Side-chain preferences of a nanobody directed at Staphylococcus aureus ribosomal protein uS17

The target, small ribosomal subunit protein uS17: MSERNDRKVYVGKVVSDKMDKTITVLVETYKTHKLYGKRVKYSKKYKTHDENNSAKLGDIVKIQETRPLSATKRFRLVEIVEESVII

The starting nanobody: EVQLVESGGRLVRTGGSLRLSCAASGRSISRYDIGWFRQAPGKEREVVAAINWSGGSTWHADFVKGRFTISRDNAKNTVYLQMNSLKPEDTAVYYCAAGYIIGDDFYVLYWGQGTQVTVSS

Backbone model:
Amino acid sequence: MSERNDRKVYVGKVVSDKMDKTITVLVETYKTHKLYGKRVKYSKKYKTHDENNSAKLGDIVKIQETRPLSATKRFRLVEIVEESVII
Amino acid sequence: EVQLVESGGRLVRTGGSLRLSCAASGRSISRYDIGWFRQAPGKEREVVAAINWSGGSTWHADFVKGRFTISRDNAKNTVYLQMNSLKPEDTAVYYCAAGYIIGDDFYVLYWGQGTQVTVSS
């Protein structure tokens, strides 16, 4: 429950950069504590706003939940954590 | 851009011991939290053990606690999994993974190719 309207931050890998100002980020996580409930593994692709087209395929990025920017785009690029070696 | 290569997996008898190694290249592993995962046929990949970037904090799954120990040697750019008192249930492909631990979640960025461990009766 988010009573302070905290926005989620994820780290993932850019798997598509073919759209103007939009990247697709693969976020892949695994639980490290006691197994409860239905999810041991979580994997999801997020359409992410990249205003300056700065991220490239293969980059490791930090993304943050935002107000909906479109029907499917609810995340923005915060930081390029690691750049891919080859464009 | 980190490449991870596991080694040391082989056939061992129940009660035996193995040490798995994960050699990294491309970047120093001191930037990453590291985990060992395993996947048996027909099952989901699961976290076996994890160690933070500095080596100051480790975690081990309950099903391996007391039997497996994760460690890292950042100077050798290598992570280890010492596996003792092996059981047939431990038979799986073991993967090294690099990423970040945030809260209860391990965000995986890079996977190794895996090394097969087979424990016979």

The site is mainly β-strand. The binder's CDR3 pairs with the backbone of target E28, Y30 and T32, its framework packs against target Y30, and CDR1 reaches target E82. Residues are numbered sequentially along each chain, not by an antibody scheme. All structures and binding outcomes here are predictions, and none is measured. Each candidate is built from, and compared with, the best design so far, called the parent.

(1) R27→Y + W59→L + D105→W replaces an arginine lying against target E82, a tryptophan hydrogen-bonded to the backbone of target T32, and an aspartate salt-bridged to target K31. The model expects binding to fall, and the edits are dropped. The candidate cannot be placed reliably, though losing the indole donor and the negative charge are both plausible costs.

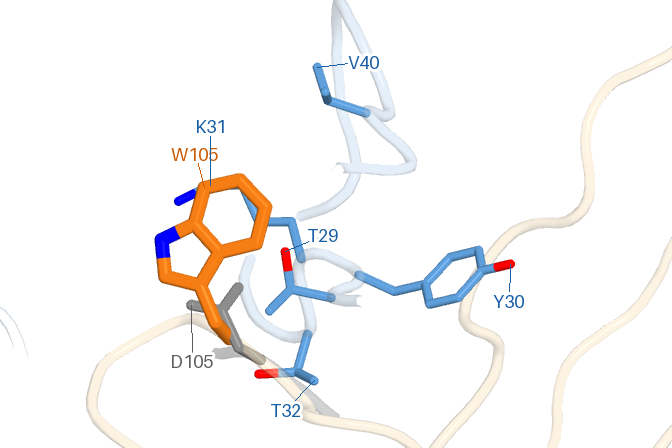
Binder D105→W near target T29, K31 and T32, with the old side chain gray, the new one orange and target residues blue. The close-ups each come from a single predicted structure, whose polar contacts are dashed; only those that persist from model to model count as bonds in the text.

(2) R31→N + D105→E + Y107→T alters the salt-bridge partners of target E82 and K31, and a tyrosine resting on target Y10, V11, V27 and T29. This candidate is predicted to bind worse than the parent, which stays. Its position is uncertain; threonine may cover the tyrosine's patch poorly, but no edit is isolated.

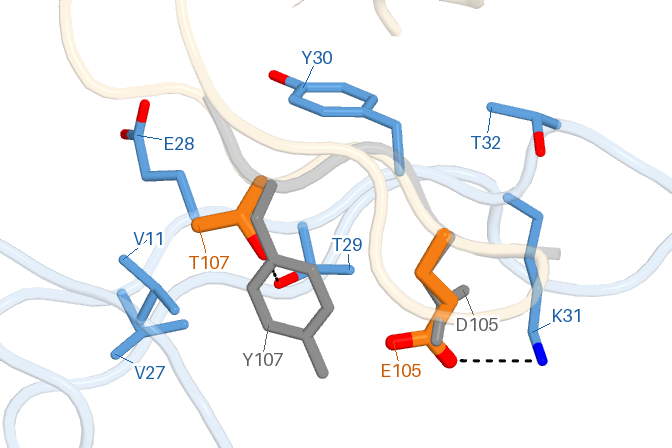
Binder Y107→T + D105→E beside target V11, V27, T29 and K31.

(3) S28→T + D105→E + Y107→N changes a serine with no lasting contact, the partner of target K31, and the same tyrosine. This binder is predicted to bind more tightly and becomes the parent. Its N107 hydrogen-bonds to the backbone of target V11, while E105 lies along target T29 and K31 and binder D104 takes over the salt bridge. Binder I102 now meets target V9 and Y10, although L109 loses a hydrogen bond to target K13. The small amide may help by satisfying an exposed backbone group and letting CDR3 settle differently.

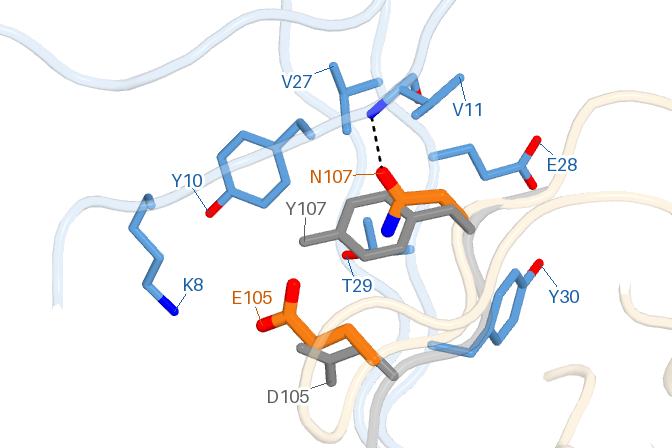
Binder Y107→N + D105→E beside target Y10, V11, V27 and T29.

(4) R31→N + S57→E + N107→T replaces an arginine grazing target V81 and E82, a serine without steady contact, and the amide bonded to target V11. The target is engaged far worse in the model, so the parent stands. No dependable pose emerges. Both candidates combining binder N31 and T107 lose ground, and either residue could be responsible.

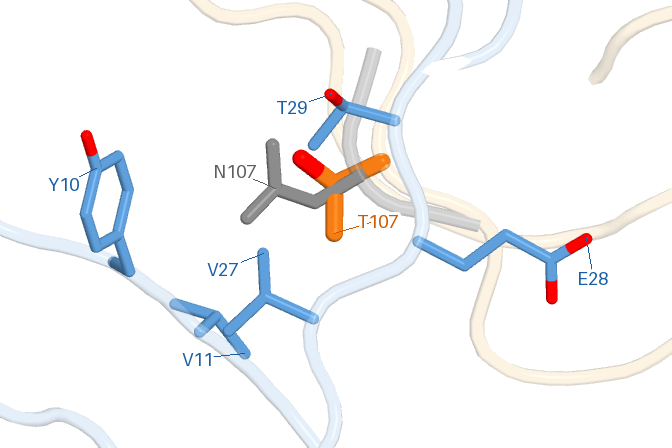
Binder N107→T beside target Y10, V11, V27 and T29.

(5) T28→S + E105→D + N107→I reverts a non-contacting threonine and the glutamate on target T29 and K31, and removes the amide bonded to target V11. The predicted interaction loses strength, and the parent is kept. Binder D105 takes the bridge to target K31 back from D104, and I107 packs against target Y10, V27 and T29. That packing apparently fails to repay the lost hydrogen bond, perhaps because a rigid β-branched side chain fits awkwardly, though the reversions may contribute.

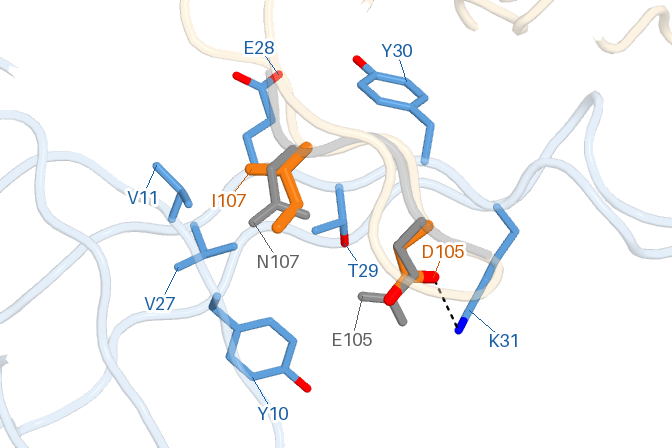
Binder E105→D + N107→I beside target Y10, V27, T29 and K31.

(6) R31→K + Y32→E + D104→H changes the arginine skimming target V81 and E82, a tyrosine hydrogen-bonded to target E82, and the aspartate holding target K31 and T32. The model expects binding to fall sharply, and the edits are discarded. With no trustworthy geometry, one can only infer that a new carboxylate may repel target E82, and that histidine cannot replace the salt bridge.

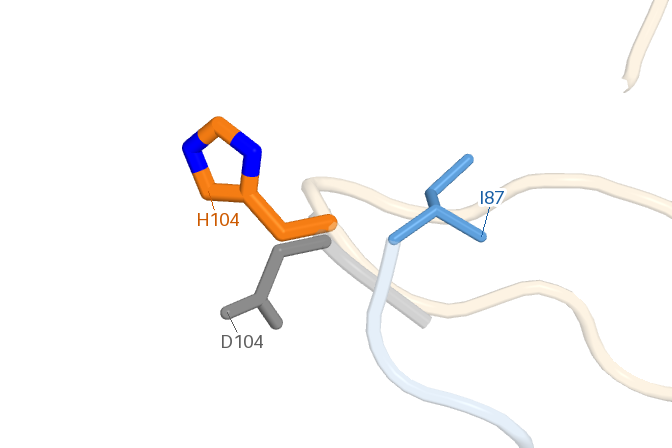
Binder D104→H with target I87, the parent superposed on the candidate's pose.

(7) R27→K + F106→T + L109→M alters a salt-bridge partner of target E82, a residue backbone-paired with target Y30, and a leucine on target V11, G12 and I60. Relative to the parent, the candidate is expected to bind far worse and is set aside. It has no well-defined placement, so contacts cannot explain the loss.

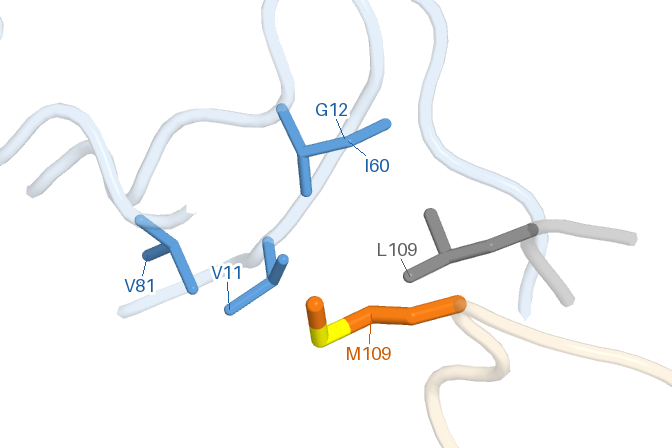
Binder L109→M beside target V11, G12, I60 and V81.

(8) G103→T + N107→I + L109→S replaces a glycine without steady contact, the amide bonded to target V11, and the leucine on target V11, G12 and I60. This binder is expected to bind much less tightly, leaving the parent unchanged. Its pose is unreliable. Serine may leave the nonpolar patch uncovered, and threonine may restrict a loop that needs glycine's flexibility.

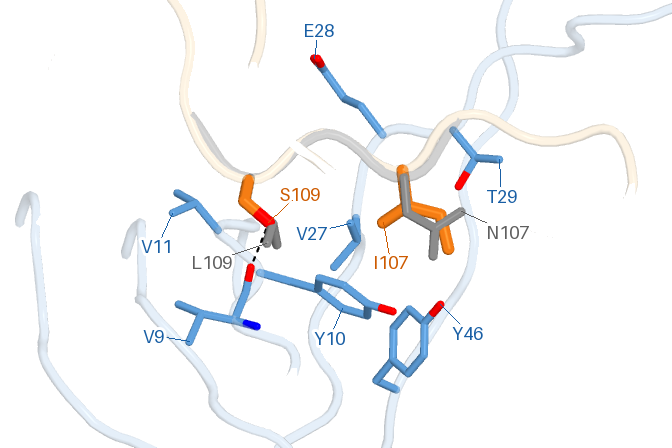
Binder N107→I + L109→S with target Y10, V11, V27 and T29, the parent superposed on the candidate's pose.

(9) Y32→L + E105→W + F106→W changes the tyrosine bonded to target E82 and two residues running along target T29 to K31. Modelled engagement is far worse, and the parent stays. The model settles on no clear arrangement. Adjacent tryptophans could crowd the paired strands, and leucine lacks the tyrosine's hydroxyl.

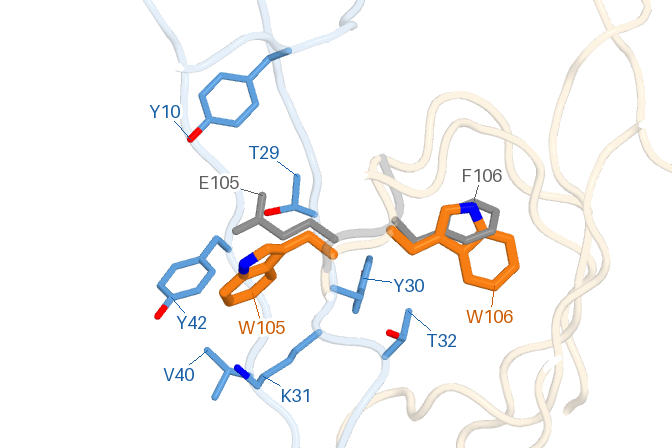
Binder E105→W + F106→W beside target T29, Y30, K31 and Y42.

(10) D33→S + G99→A + I101→R edits three residues that make no persistent target contact. The computed interaction weakens, and the candidate is not kept. Its placement is too uncertain to reveal why, although an indirect effect on loop shape is possible.

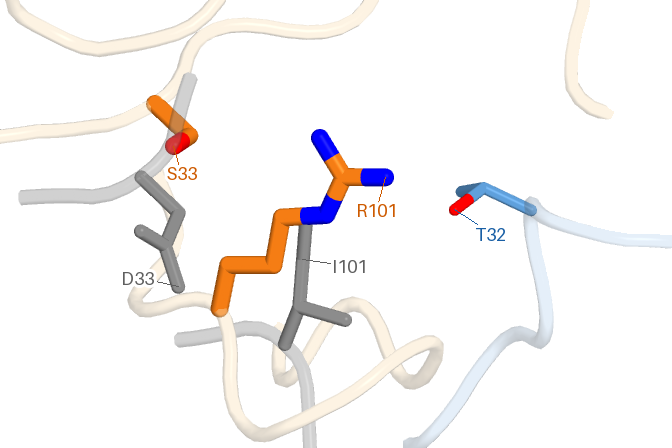
Binder I101→R + D33→S with target T32.

(11) D33→N + G55→S + I101→R likewise changes residues without lasting target contacts. The model expects binding to rise, and this candidate becomes the parent. Binder R101 now rests on target T32, N107 adds a hydrogen bond to target T29, and binder T28 bonds to target E82 as R27 lets go. Since candidate 10 also carries R101, arginine does not guarantee a gain; the difference lies among binder positions 33, 55 and 99.

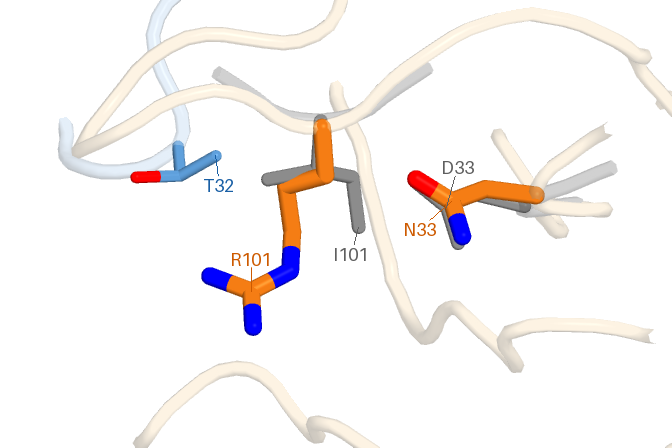
Binder I101→R + D33→N with target T32.

(12) Y100→R + D104→G + E105→D replaces a tyrosine on target V11 and V81, an aspartate on target T32 and H33, and a glutamate now bridging target K8 and K31. The candidate is predicted to bind about the same, so the parent is retained. Binder R100 still touches target V11, D105 bridges target K31, and G104 keeps both hydrogen bonds to target T32. Those bonds use the binder's backbone, which may explain why glycine is tolerated. New contacts, including binder R45 on target Y30, may offset the losses.

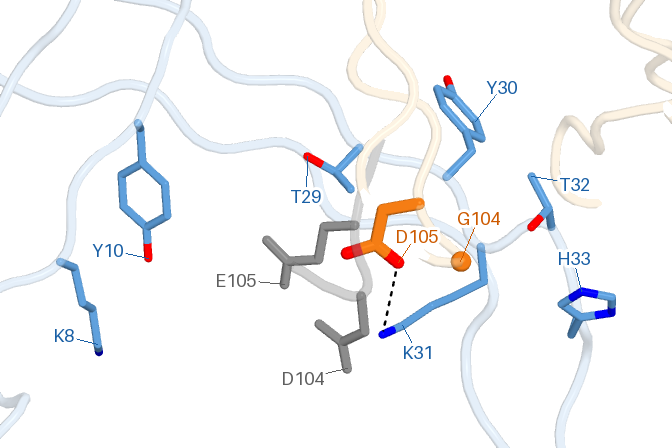
Binder E105→D + D104→G beside target K8, K31, T32 and H33.

(13) F106→A + N107→K + L109→E changes the residue paired with target Y30, the amide bonded to target V11 and T29, and the leucine on target V11, G12 and I60. This binder is predicted to bind far less tightly and is dropped. No credible pose results; placing two charges against a largely nonpolar surface is a likely penalty.

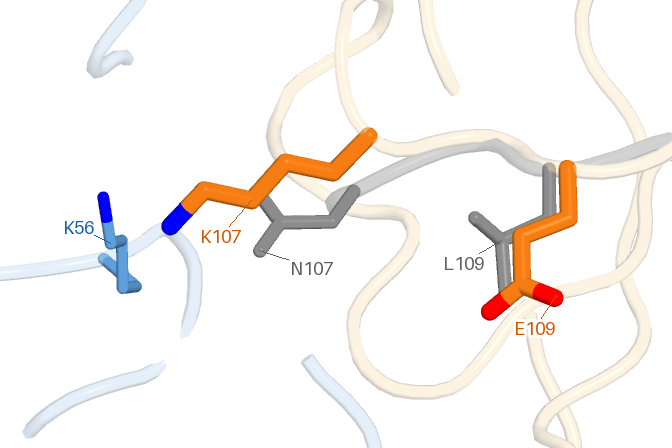
Binder N107→K + L109→E with target K56, the parent superposed on the candidate's pose.

(14) R31→L + D104→E + N107→M replaces an arginine now bonded to the backbone of target V81, the aspartate on target T32 and H33, and the amide bonded to target V11 and T29. The target is engaged better in the model, and the edits are kept. Binder L31 only brushes target V81, E104 preserves the aspartate's contacts, and M107 packs against target Y10, V27 and T29. Isoleucine reaches the same residues in candidate 5, so methionine's flexible, unbranched chain may fit them better, though its contribution is not isolated.

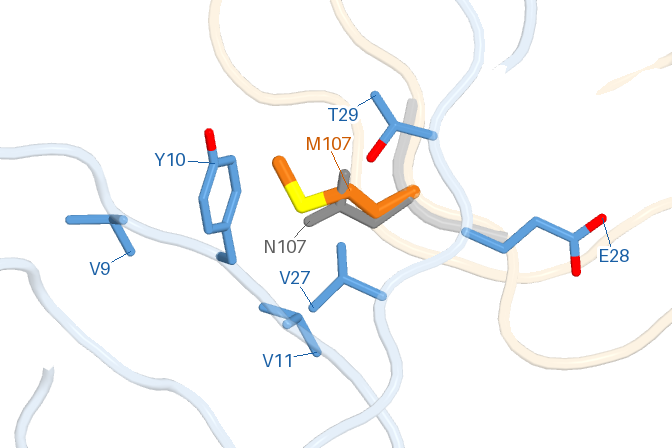
Binder N107→M beside target Y10, V11, V27 and T29.

Candidate 14 is the best design, with a confidently modelled interface and predicted binding far better than at the start. It carries S28→T + R31→L + D33→N + G55→S + I101→R + D104→E + D105→E + Y107→M.

Its sequence: EVQLVESGGRLVRTGGSLRLSCAASGRTISLYNIGWFRQAPGKEREVVAAINWSSGSTWHADFVKGRFTISRDNAKNTVYLQMNSLKPEDTAVYYCAAGYRIGEEFMVLYWGQGTQVTVSS

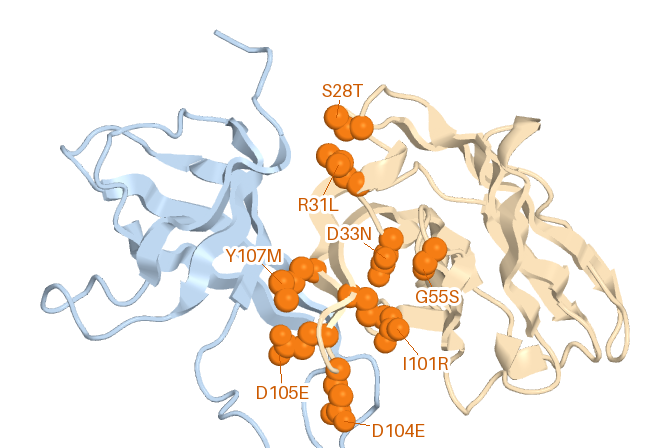
The final complex, with the target pale blue, the binder pale orange and side chains that differ from the start as orange spheres.

The predictions favor a binder whose positions 104, 106 and 108 pair with the backbone of target T32, Y30 and E28, while binder F37, V108 and W111 surround target Y30. Binder position 104 accepts either acid and apparently glycine, whereas 105 suits an acid facing target K31. At 107, the favored designs offer methionine to target Y10, V27 and T29, or asparagine to the backbone of target V11. They retain binder F106, keep L109 on target V11, G12 and I60, and present hydroxyls from binder T28, Y32 and Y110 to target E82. Binder W59 and R101 pack against target T32.

The predictions disfavor designs with threonine, isoleucine or lysine at binder position 107, tryptophan at 105, or replacements of binder Y32, F106 or L109. Because every edit is tested alongside others, these preferences remain inferences from combinations.